# Reading a Binder Against a PKD Domain-Containing Protein

The target is a PKD domain-containing protein from Angustibacter, and the sequence shown may be only one domain of it. PKD domains are compact folds built from beta strands. No laboratory measurement stands behind this account: the structures and the effects on binding are all computed predictions.

Target sequence: MTRALVQRAFRELHFAHPQVHVQPEGNVTLVNLPTYYEVRWPTAGFQPGEVATVRLLGRTVRVRPRAVSYTYRFGDGSRLGPTSDAGGPYPTGRVRHTYERTGDLPVSIEATYTGDYQLGGGNWEPIDVSVPITGDAVTVEVRQARARLEAASR

Starting binder, a 69-residue miniprotein: RELDVEELLELLRKAKDDPKFRRFVHIKNLSVAREGDGQELLVALITDSDDSFSFIVGDFRVRVDIFRD

The two are predicted to dock like this:
Amino acid sequence: MTRALVQRAFRELHFAHPQVHVQPEGNVTLVNLPTYYEVRWPTAGFQPGEVATVRLLGRTVRVRPRAVSYTYRFGDGSRLGPTSDAGGPYPTGRVRHTYERTGDLPVSIEATYTGDYQLGGGNWEPIDVSVPITGDAVTVEVRQARARLEAASR
Amino acid sequence: RELDVEELLELLRKAKDDPKFRRFVHIKNLSVAREGDGQELLVALITDSDDSFSFIVGDFRVRVDIFRD
């Protein structure tokens, strides 16, 4: 069993596509309001840590994906990454973006997968291959609000 | 007289403590209306209003115009 056969099988795995989770919920934000982003994993495909079993040359090979890094594309031409930060919720998440213009913007996350493999119940060994997977974009609607302070009575 | 977003959020946080606040604004999501913080409330107001909304803080009215380009 060569490493190259395992690497080819790894590249052909159906990896889970990283989903974009947006806060504010509902994917509406404002110019100058920090928008929070987080990676979410769908049930379809092999998630990070989810062991896949394949047969190669009559042998059982177990493959365990890992997400090494993420690249966030915010839809306005800006990006963040590669980073190990999978983001988090408002108000503590570190993956934030503040938009300067209104629009309906496509936001996506690219996860770079590597992994480990195991032959016949042996030790887990690194695959030493990276596979970039870009998840489906979500639309983030950026609006603008202008606020004025006025006397309520005379 | 024009407020930046941080000032708007601060005033909204103060306004929501008034029991009359929910009588004067329209927010469709009841959990956000009841329990939302300033940012969640602002987004709900922006989403649920057509072109503008307003609310009262002390002796002042805050008027907010919304642009959807």

The site on the target combines the strand from Glu141 to Glu150 with a neighbouring patch around Gln23, Pro24, Val28 to Pro34, Tyr36 and Tyr90. The strand carries several arginines, while the patch offers greasy and aromatic surface. In the starting model, the binder's strand 2 runs along the target strand through backbone hydrogen bonds, its helix 3 covers Leu30, Leu33 and Pro24, and its first residues reach Ala147 and Leu149.

Each mutant below is compared with the parent, meaning the best design so far.

## Arg63Met

Arg63 lies in the binder's strand 2. What happens when its charged side chain becomes methionine?

Predicted binding is essentially unchanged, so the parent stays as it is. Arg63 packs against target Glu150, and its backbone hydrogen-bonds with the backbone of Arg148. Met63 keeps both contacts and also packs on Arg148. The positive charge here is probably dispensable, since an uncharged side chain of similar reach does as well.

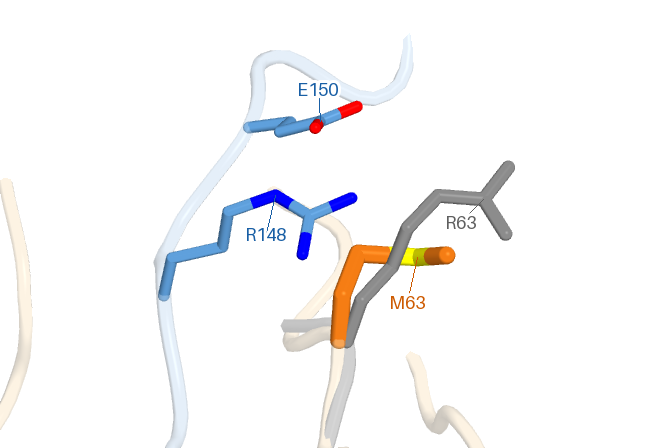
Close-up of Arg63Met with target residues Arg148 and Glu150; the old side chain is gray, the new one orange and the target blue. The close-ups each come from a single predicted structure, whose polar contacts are dashed; some don't hold up in repeat predictions, and the text doesn't count them.

## Phe60Trp + Asp65Met

Both residues belong to strand 2. Does this pair of swaps alter the prediction?

It makes no clear difference, and neither swap is kept. Phe60 packs on target Leu149; Trp60 spreads further, onto Glu150 and Ala151. Met65 keeps the backbone pairing with Arg146 but gives up Asp65's salt bridge with Arg148. Elsewhere, binder Asp37 loses its contacts with Tyr90. Gains and losses may offset each other, though the pair cannot show what either swap does alone.

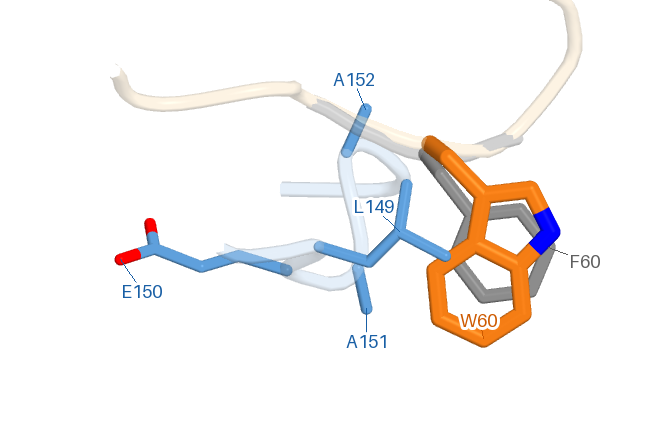
Close-up of Phe60Trp with target residues Leu149, Glu150, Ala151 and Ala152.

## Arg1Met + Val43Ser

Residue 1 is in the binder's opening loop and residue 43 is on helix 3. What do these swaps do together?

The mutant is predicted to boost binding, and both swaps carry forward into a new parent. Met1 keeps the backbone hydrogen bond with target Leu149. Ser43 still packs on Pro24, as Val43 did, and its side chain now hydrogen-bonds to the backbone of Val28. Serine's polar hydroxyl may help, but Arg1Met came with it, so the credit can't be assigned.

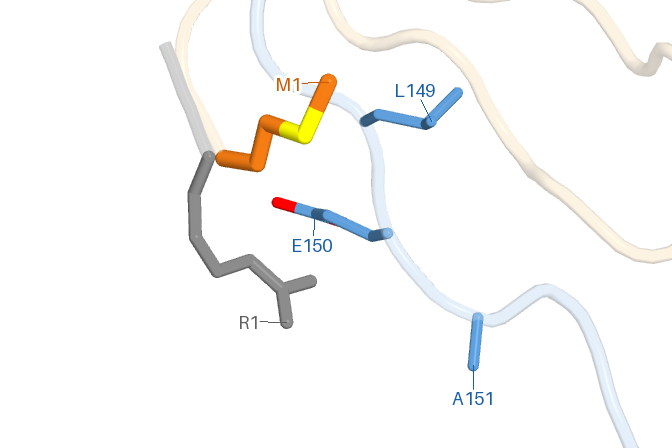
Close-up of Arg1Met with target residues Leu149, Glu150 and Ala151.

## Gln39Trp

Gln39 sits on helix 3. How does a large aromatic side chain fare in its place?

Here too the swap is predicted to boost binding, and Trp39 joins the parent. Gln39 packs on target Pro24, Leu33 and Tyr90. Trp39 keeps those neighbours, extends to Gln23 and Tyr36, and hydrogen-bonds through its side chain to the backbone of Pro34. Its broad aromatic surface probably suits this greasy, aromatic patch better than glutamine does. The Ser43 hydrogen bond to Val28 disappears in this model, so the improvement does not depend on it.

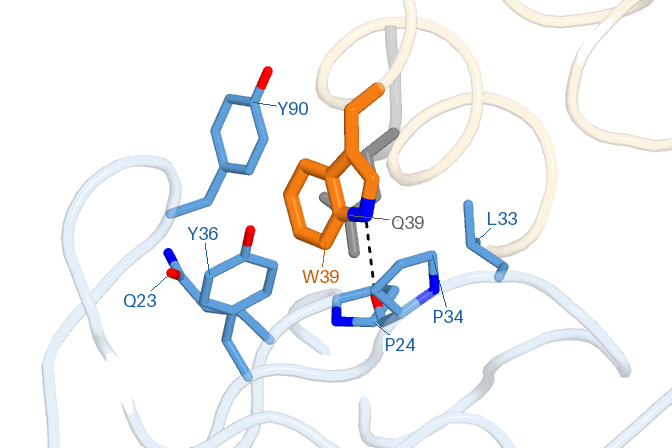
Close-up of Gln39Trp with target residues Gln23, Pro24, Leu33, Pro34, Tyr36 and Tyr90.

## Leu42Phe

Leu42 is further along helix 3. Would a bigger hydrophobic side chain serve as well?

No: this mutant is predicted to diminish binding greatly, and the parent keeps Leu42. The listed contacts do little to explain it, because leucine and phenylalanine both pack on target Leu30 and Leu33. Asp37 does lose its packing on Tyr90. One possibility is that the bulkier ring fits poorly in a space that suits leucine.

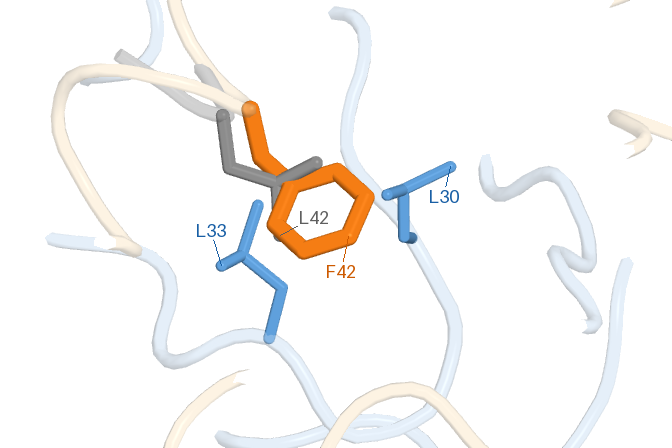
Close-up of Leu42Phe with target residues Leu30 and Leu33.

## Glu2Gln

Glu2 lies in the opening loop. Does its negative charge matter to the prediction?

Apparently not much: predicted binding holds steady, and the parent retains Glu2. Glu2 packs on target Arg146 and forms a salt bridge with it. Gln2 keeps the packing without the salt bridge, while binder Arg68 gains one with Glu141. The neutral result suggests that the charge at position 2 adds little here.

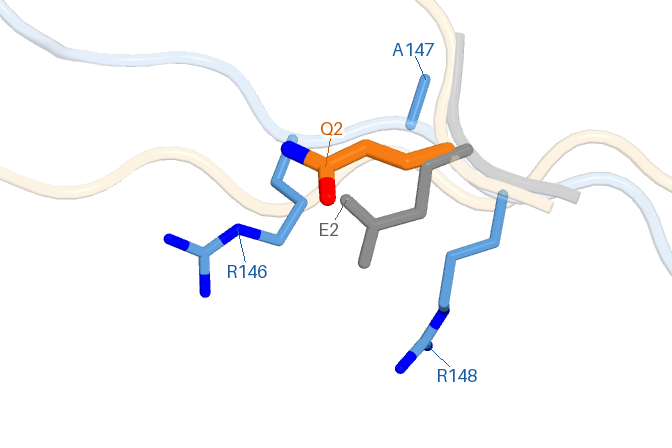
Close-up of Glu2Gln with target residues Arg146, Ala147 and Arg148.

## Phe67Ile

Phe67 is near the end of strand 2. Can a smaller, non-aromatic side chain replace it?

The prediction barely registers the change, and Phe67 stays in the parent. Both versions make the backbone hydrogen bond with target Gln144 and pack on Arg146, but Ile67 loses the packing on Gln144. An aromatic ring is probably not essential here, provided the side chain remains hydrophobic.

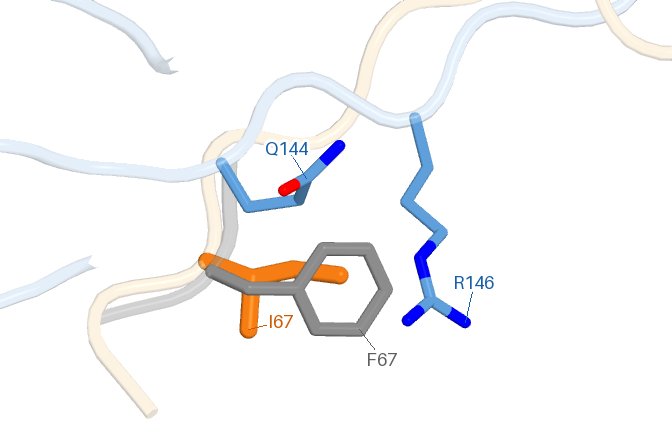
Close-up of Phe67Ile with target residues Gln144 and Arg146.

## Leu3Phe

Leu3 is in the opening loop. What does an aromatic ring do at this position?

This swap is predicted to boost binding, so Phe3 enters the parent. In the parent model Leu3 packs on target Ala147, and its backbone hydrogen-bonds with that residue's backbone. Phe3 keeps both contacts and also covers Arg148 and Leu149. The larger hydrophobic surface is a likely reason, even though Asp59 loses a backbone hydrogen bond with Ala152.

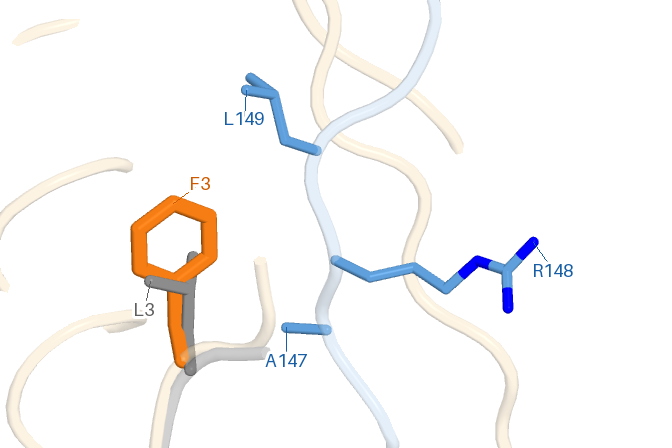
Close-up of Leu3Phe with target residues Ala147, Arg148 and Leu149.

## Phe60Glu

Position 60 in strand 2 returns, this time with an acidic replacement. How does that compare with phenylalanine?

The mutant is predicted to diminish binding, and the parent keeps Phe60. Both side chains pack on target Leu149, but glutamate brings a negative charge to a greasy neighbour, which is probably a poorer match. Trp60, tried earlier alongside Asp65Met, brought no such drop. Glu2 and Ile66 also lose packing, on Arg146 and Ala145 respectively.

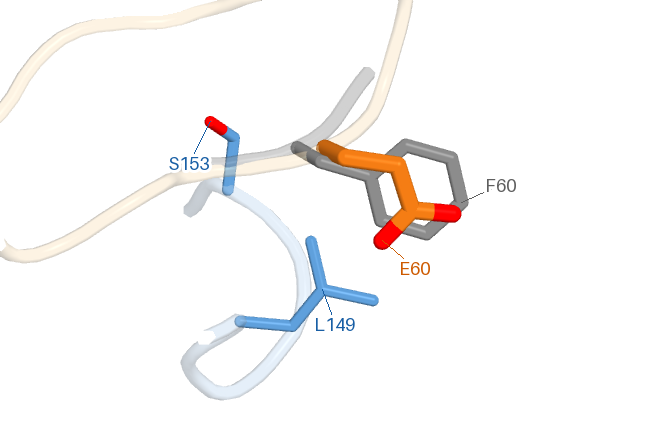
Close-up of Phe60Glu with target residues Leu149 and Ser153.

## Thr47Gln + Arg63Thr

Thr47 is on helix 3 and Arg63 on strand 2. Does this combination help or hurt?

It is predicted to diminish binding, and neither swap is adopted. Thr47 makes only marginal contact with target Glu25. Gln47 packs on Glu25, Gly26 and Val28, and its side chain hydrogen-bonds to the backbone of Val28. Thr63 keeps the backbone pairing with Arg148 but trades packing on Glu150 for packing on Arg148. These contacts don't explain the decline, nor do they show which swap causes it. Losing the charge at position 63 is an unlikely cause by itself, since Met63 was neutral in an earlier parent.

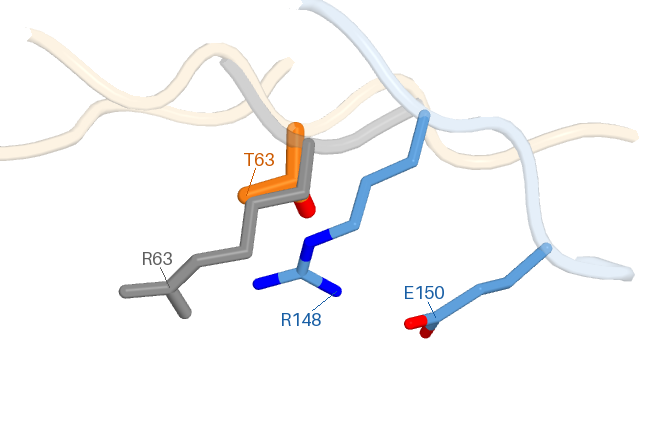
Close-up of Arg63Thr with target residues Arg148 and Glu150.

## Val64Ile

Val64 sits in strand 2. Can it grow by a single carbon?

The swap is predicted to diminish binding by a large margin, so Val64 remains. Valine packs on target Ala147, whereas Ile64 makes only fleeting contact with Ala145, Arg146 and Ala147. The extra bulk may not fit well here. Nearby, Ile66 also loses its packing on Leu30 and Ala145.

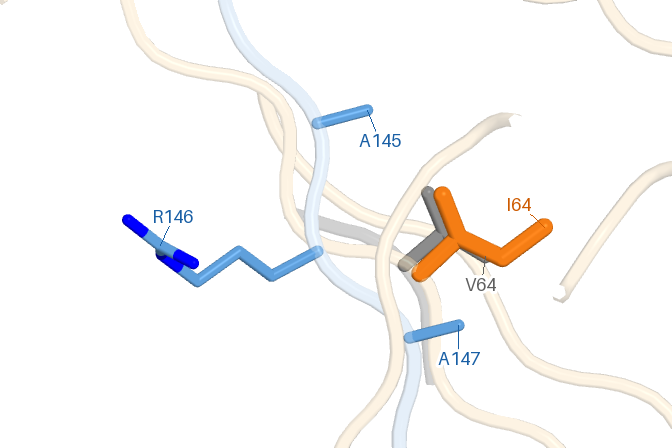
Close-up of Val64Ile with target residues Ala145, Arg146 and Ala147.

## Val5Ile

Val5 is on helix 1. Is the same small enlargement felt here?

Predicted binding stays level, and the parent keeps Val5. Both side chains pack on target Asn32 and Leu33. Valine and isoleucine are similar in shape and greasiness, which probably accounts for the even result.

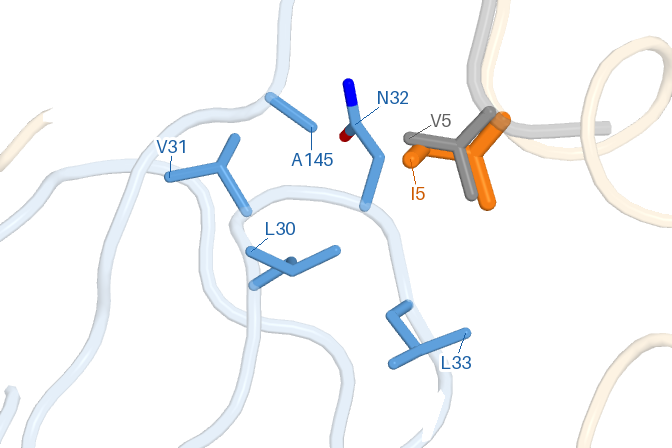
Close-up of Val5Ile with target residues Leu30, Val31, Asn32, Leu33 and Ala145.

## Gly36Val

Gly36 is in the loop before helix 3. Does a residue that isn't at the interface matter?

It seems to: the mutant is predicted to diminish binding severely, and Gly36 is retained. Neither glycine nor valine has a lasting contact with the target, so no direct contact explains the result. Glycine allows backbone shapes that valine disfavours, so the loop itself may be disturbed. Leu42 and Ile66 both lose their packing on target Leu30.

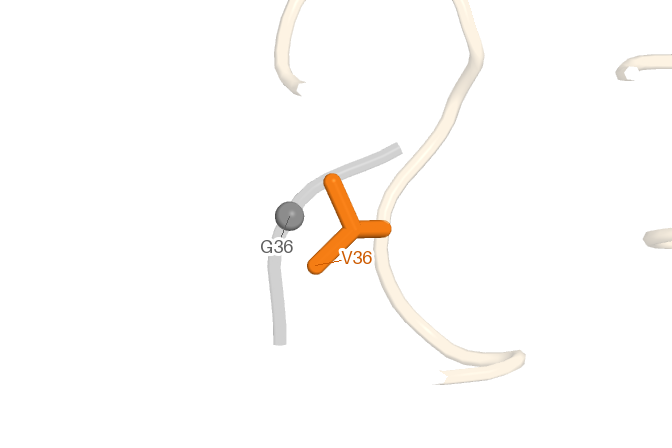
Close-up of Gly36Val; no target residue is close enough to be drawn.

## Asp37Lys

Asp37 is the next residue in that loop. What follows from reversing its charge?

A large loss follows: the swap is predicted to diminish binding strongly, and Asp37 stays. Asp37 packs on target Tyr90 and hydrogen-bonds to it, while Lys37 has no lasting contact with the target. Losing both interactions is a plausible cause, although Ile66 also lets go of Leu30 and Ala145.

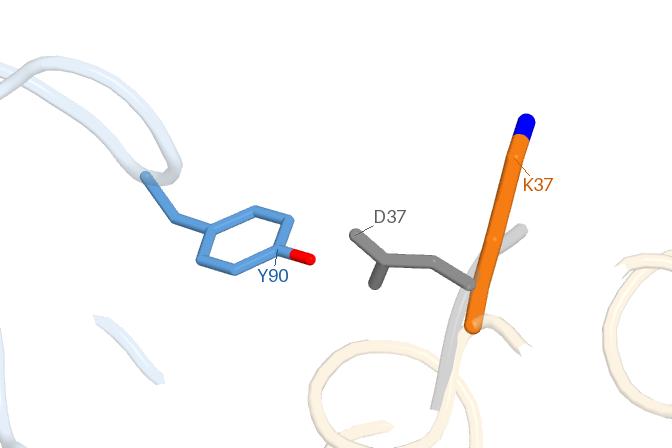
Close-up of Asp37Lys with target residue Tyr90.

## Phe3Arg

Position 3 in the opening loop now exchanges its aromatic ring for a positive charge. Does the binder tolerate it?

Not well, as the mutant is predicted to diminish binding, and Phe3 is kept. Phe3 packs on target Ala147, Arg148 and Leu149 and pairs with Ala147 through its backbone. Arg3 loses all of this, and Met1 and Leu8 lose contacts too. Arginine is probably a poor match for a stretch that already contains arginines.

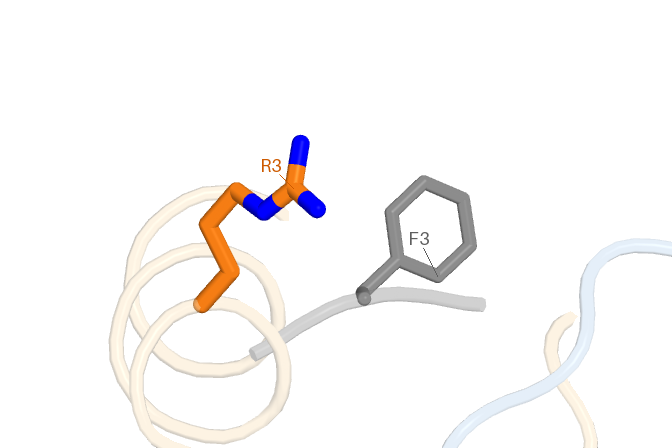
Close-up of Phe3Arg, with the old binder laid onto the new pose; no target residue is close enough to be drawn.

## Ile66Asn

Ile66 sits in strand 2. Can a polar side chain take over its role?

The prediction says no: binding is predicted to diminish greatly, and Ile66 remains. Ile66 packs on target Leu30, Arg143 and Ala145, while Asn66 keeps only Arg143. Polar asparagine is probably a weak substitute for isoleucine beside Leu30 and Ala145.

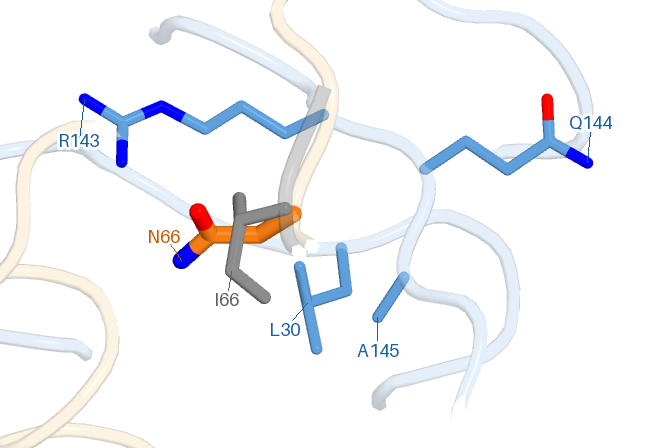
Close-up of Ile66Asn with target residues Leu30, Arg143, Gln144 and Ala145.

## Phe60Glu + Val64Ile

Two strand 2 swaps seen separately are now combined. Does either compensate for the other?

There is no sign of it. The pair is predicted to diminish binding by a large margin, and the parent is unchanged. Glu60 still packs on target Leu149, but Ile64 only grazes Arg146 and Ala147. Each swap alone is also unfavourable in this parent, so the poor fits suspected at both positions may simply persist together.

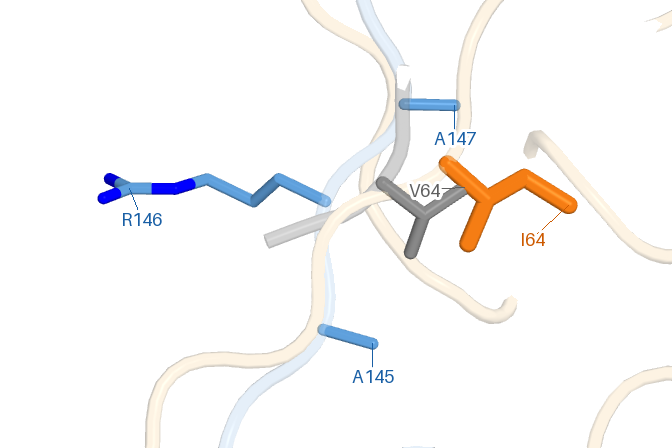
Close-up of Val64Ile with target residues Ala145, Arg146 and Ala147.

## The best design

The overall best is the parent carrying Arg1Met, Val43Ser, Gln39Trp and Leu3Phe. Its predicted binding is far better than that of the starting binder.

Best design: MEFDVEELLELLRKAKDDPKFRRFVHIKNLSVAREGDGWELLSALITDSDDSFSFIVGDFRVRVDIFRD

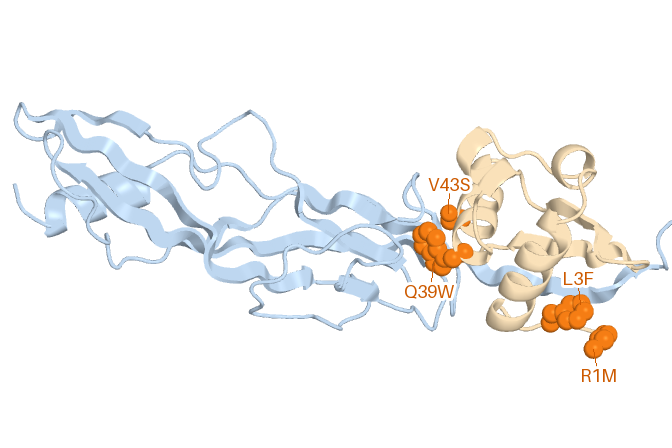
The whole final complex, with the target pale blue, the binder pale orange and the side chains that differ from the start shown as orange spheres.

## What this target wants from a binder

The predictions favor a strand that pairs with the target's edge. In the best model, the backbones of Arg61, Arg63, Asp65 and Phe67 hydrogen-bond with Glu150, Arg148, Arg146 and Gln144. Around that pairing, hydrophobic side chains carry much of the interface.

Position 39 favors a broad aromatic side chain, tryptophan over glutamine, against Pro24, Leu33, Tyr36 and Tyr90. Position 3 favors phenylalanine over both leucine and arginine. Position 66 needs a greasy side chain near Leu30 and Ala145, and asparagine is a poor replacement. Position 60 suits phenylalanine and disfavors glutamate; tryptophan was neutral, but only alongside Asp65Met.

Size matters as much as greasiness. Leu42 and Val64 are best left alone, as slightly larger hydrophobic residues cost a great deal in the predictions. Asp37 should keep facing Tyr90 rather than become lysine, and Gly36 should stay glycine even though it does not touch the target.

Other positions are more forgiving: Val5 accepts isoleucine, Phe67 accepts isoleucine, Glu2 accepts glutamine and Arg63 accepts methionine. Met1 and Ser43 are favored as a pair, with their separate contributions unknown. The setback with Gln47 and Thr63 is likewise shared, and it is a reminder that added contacts do not guarantee better predicted binding.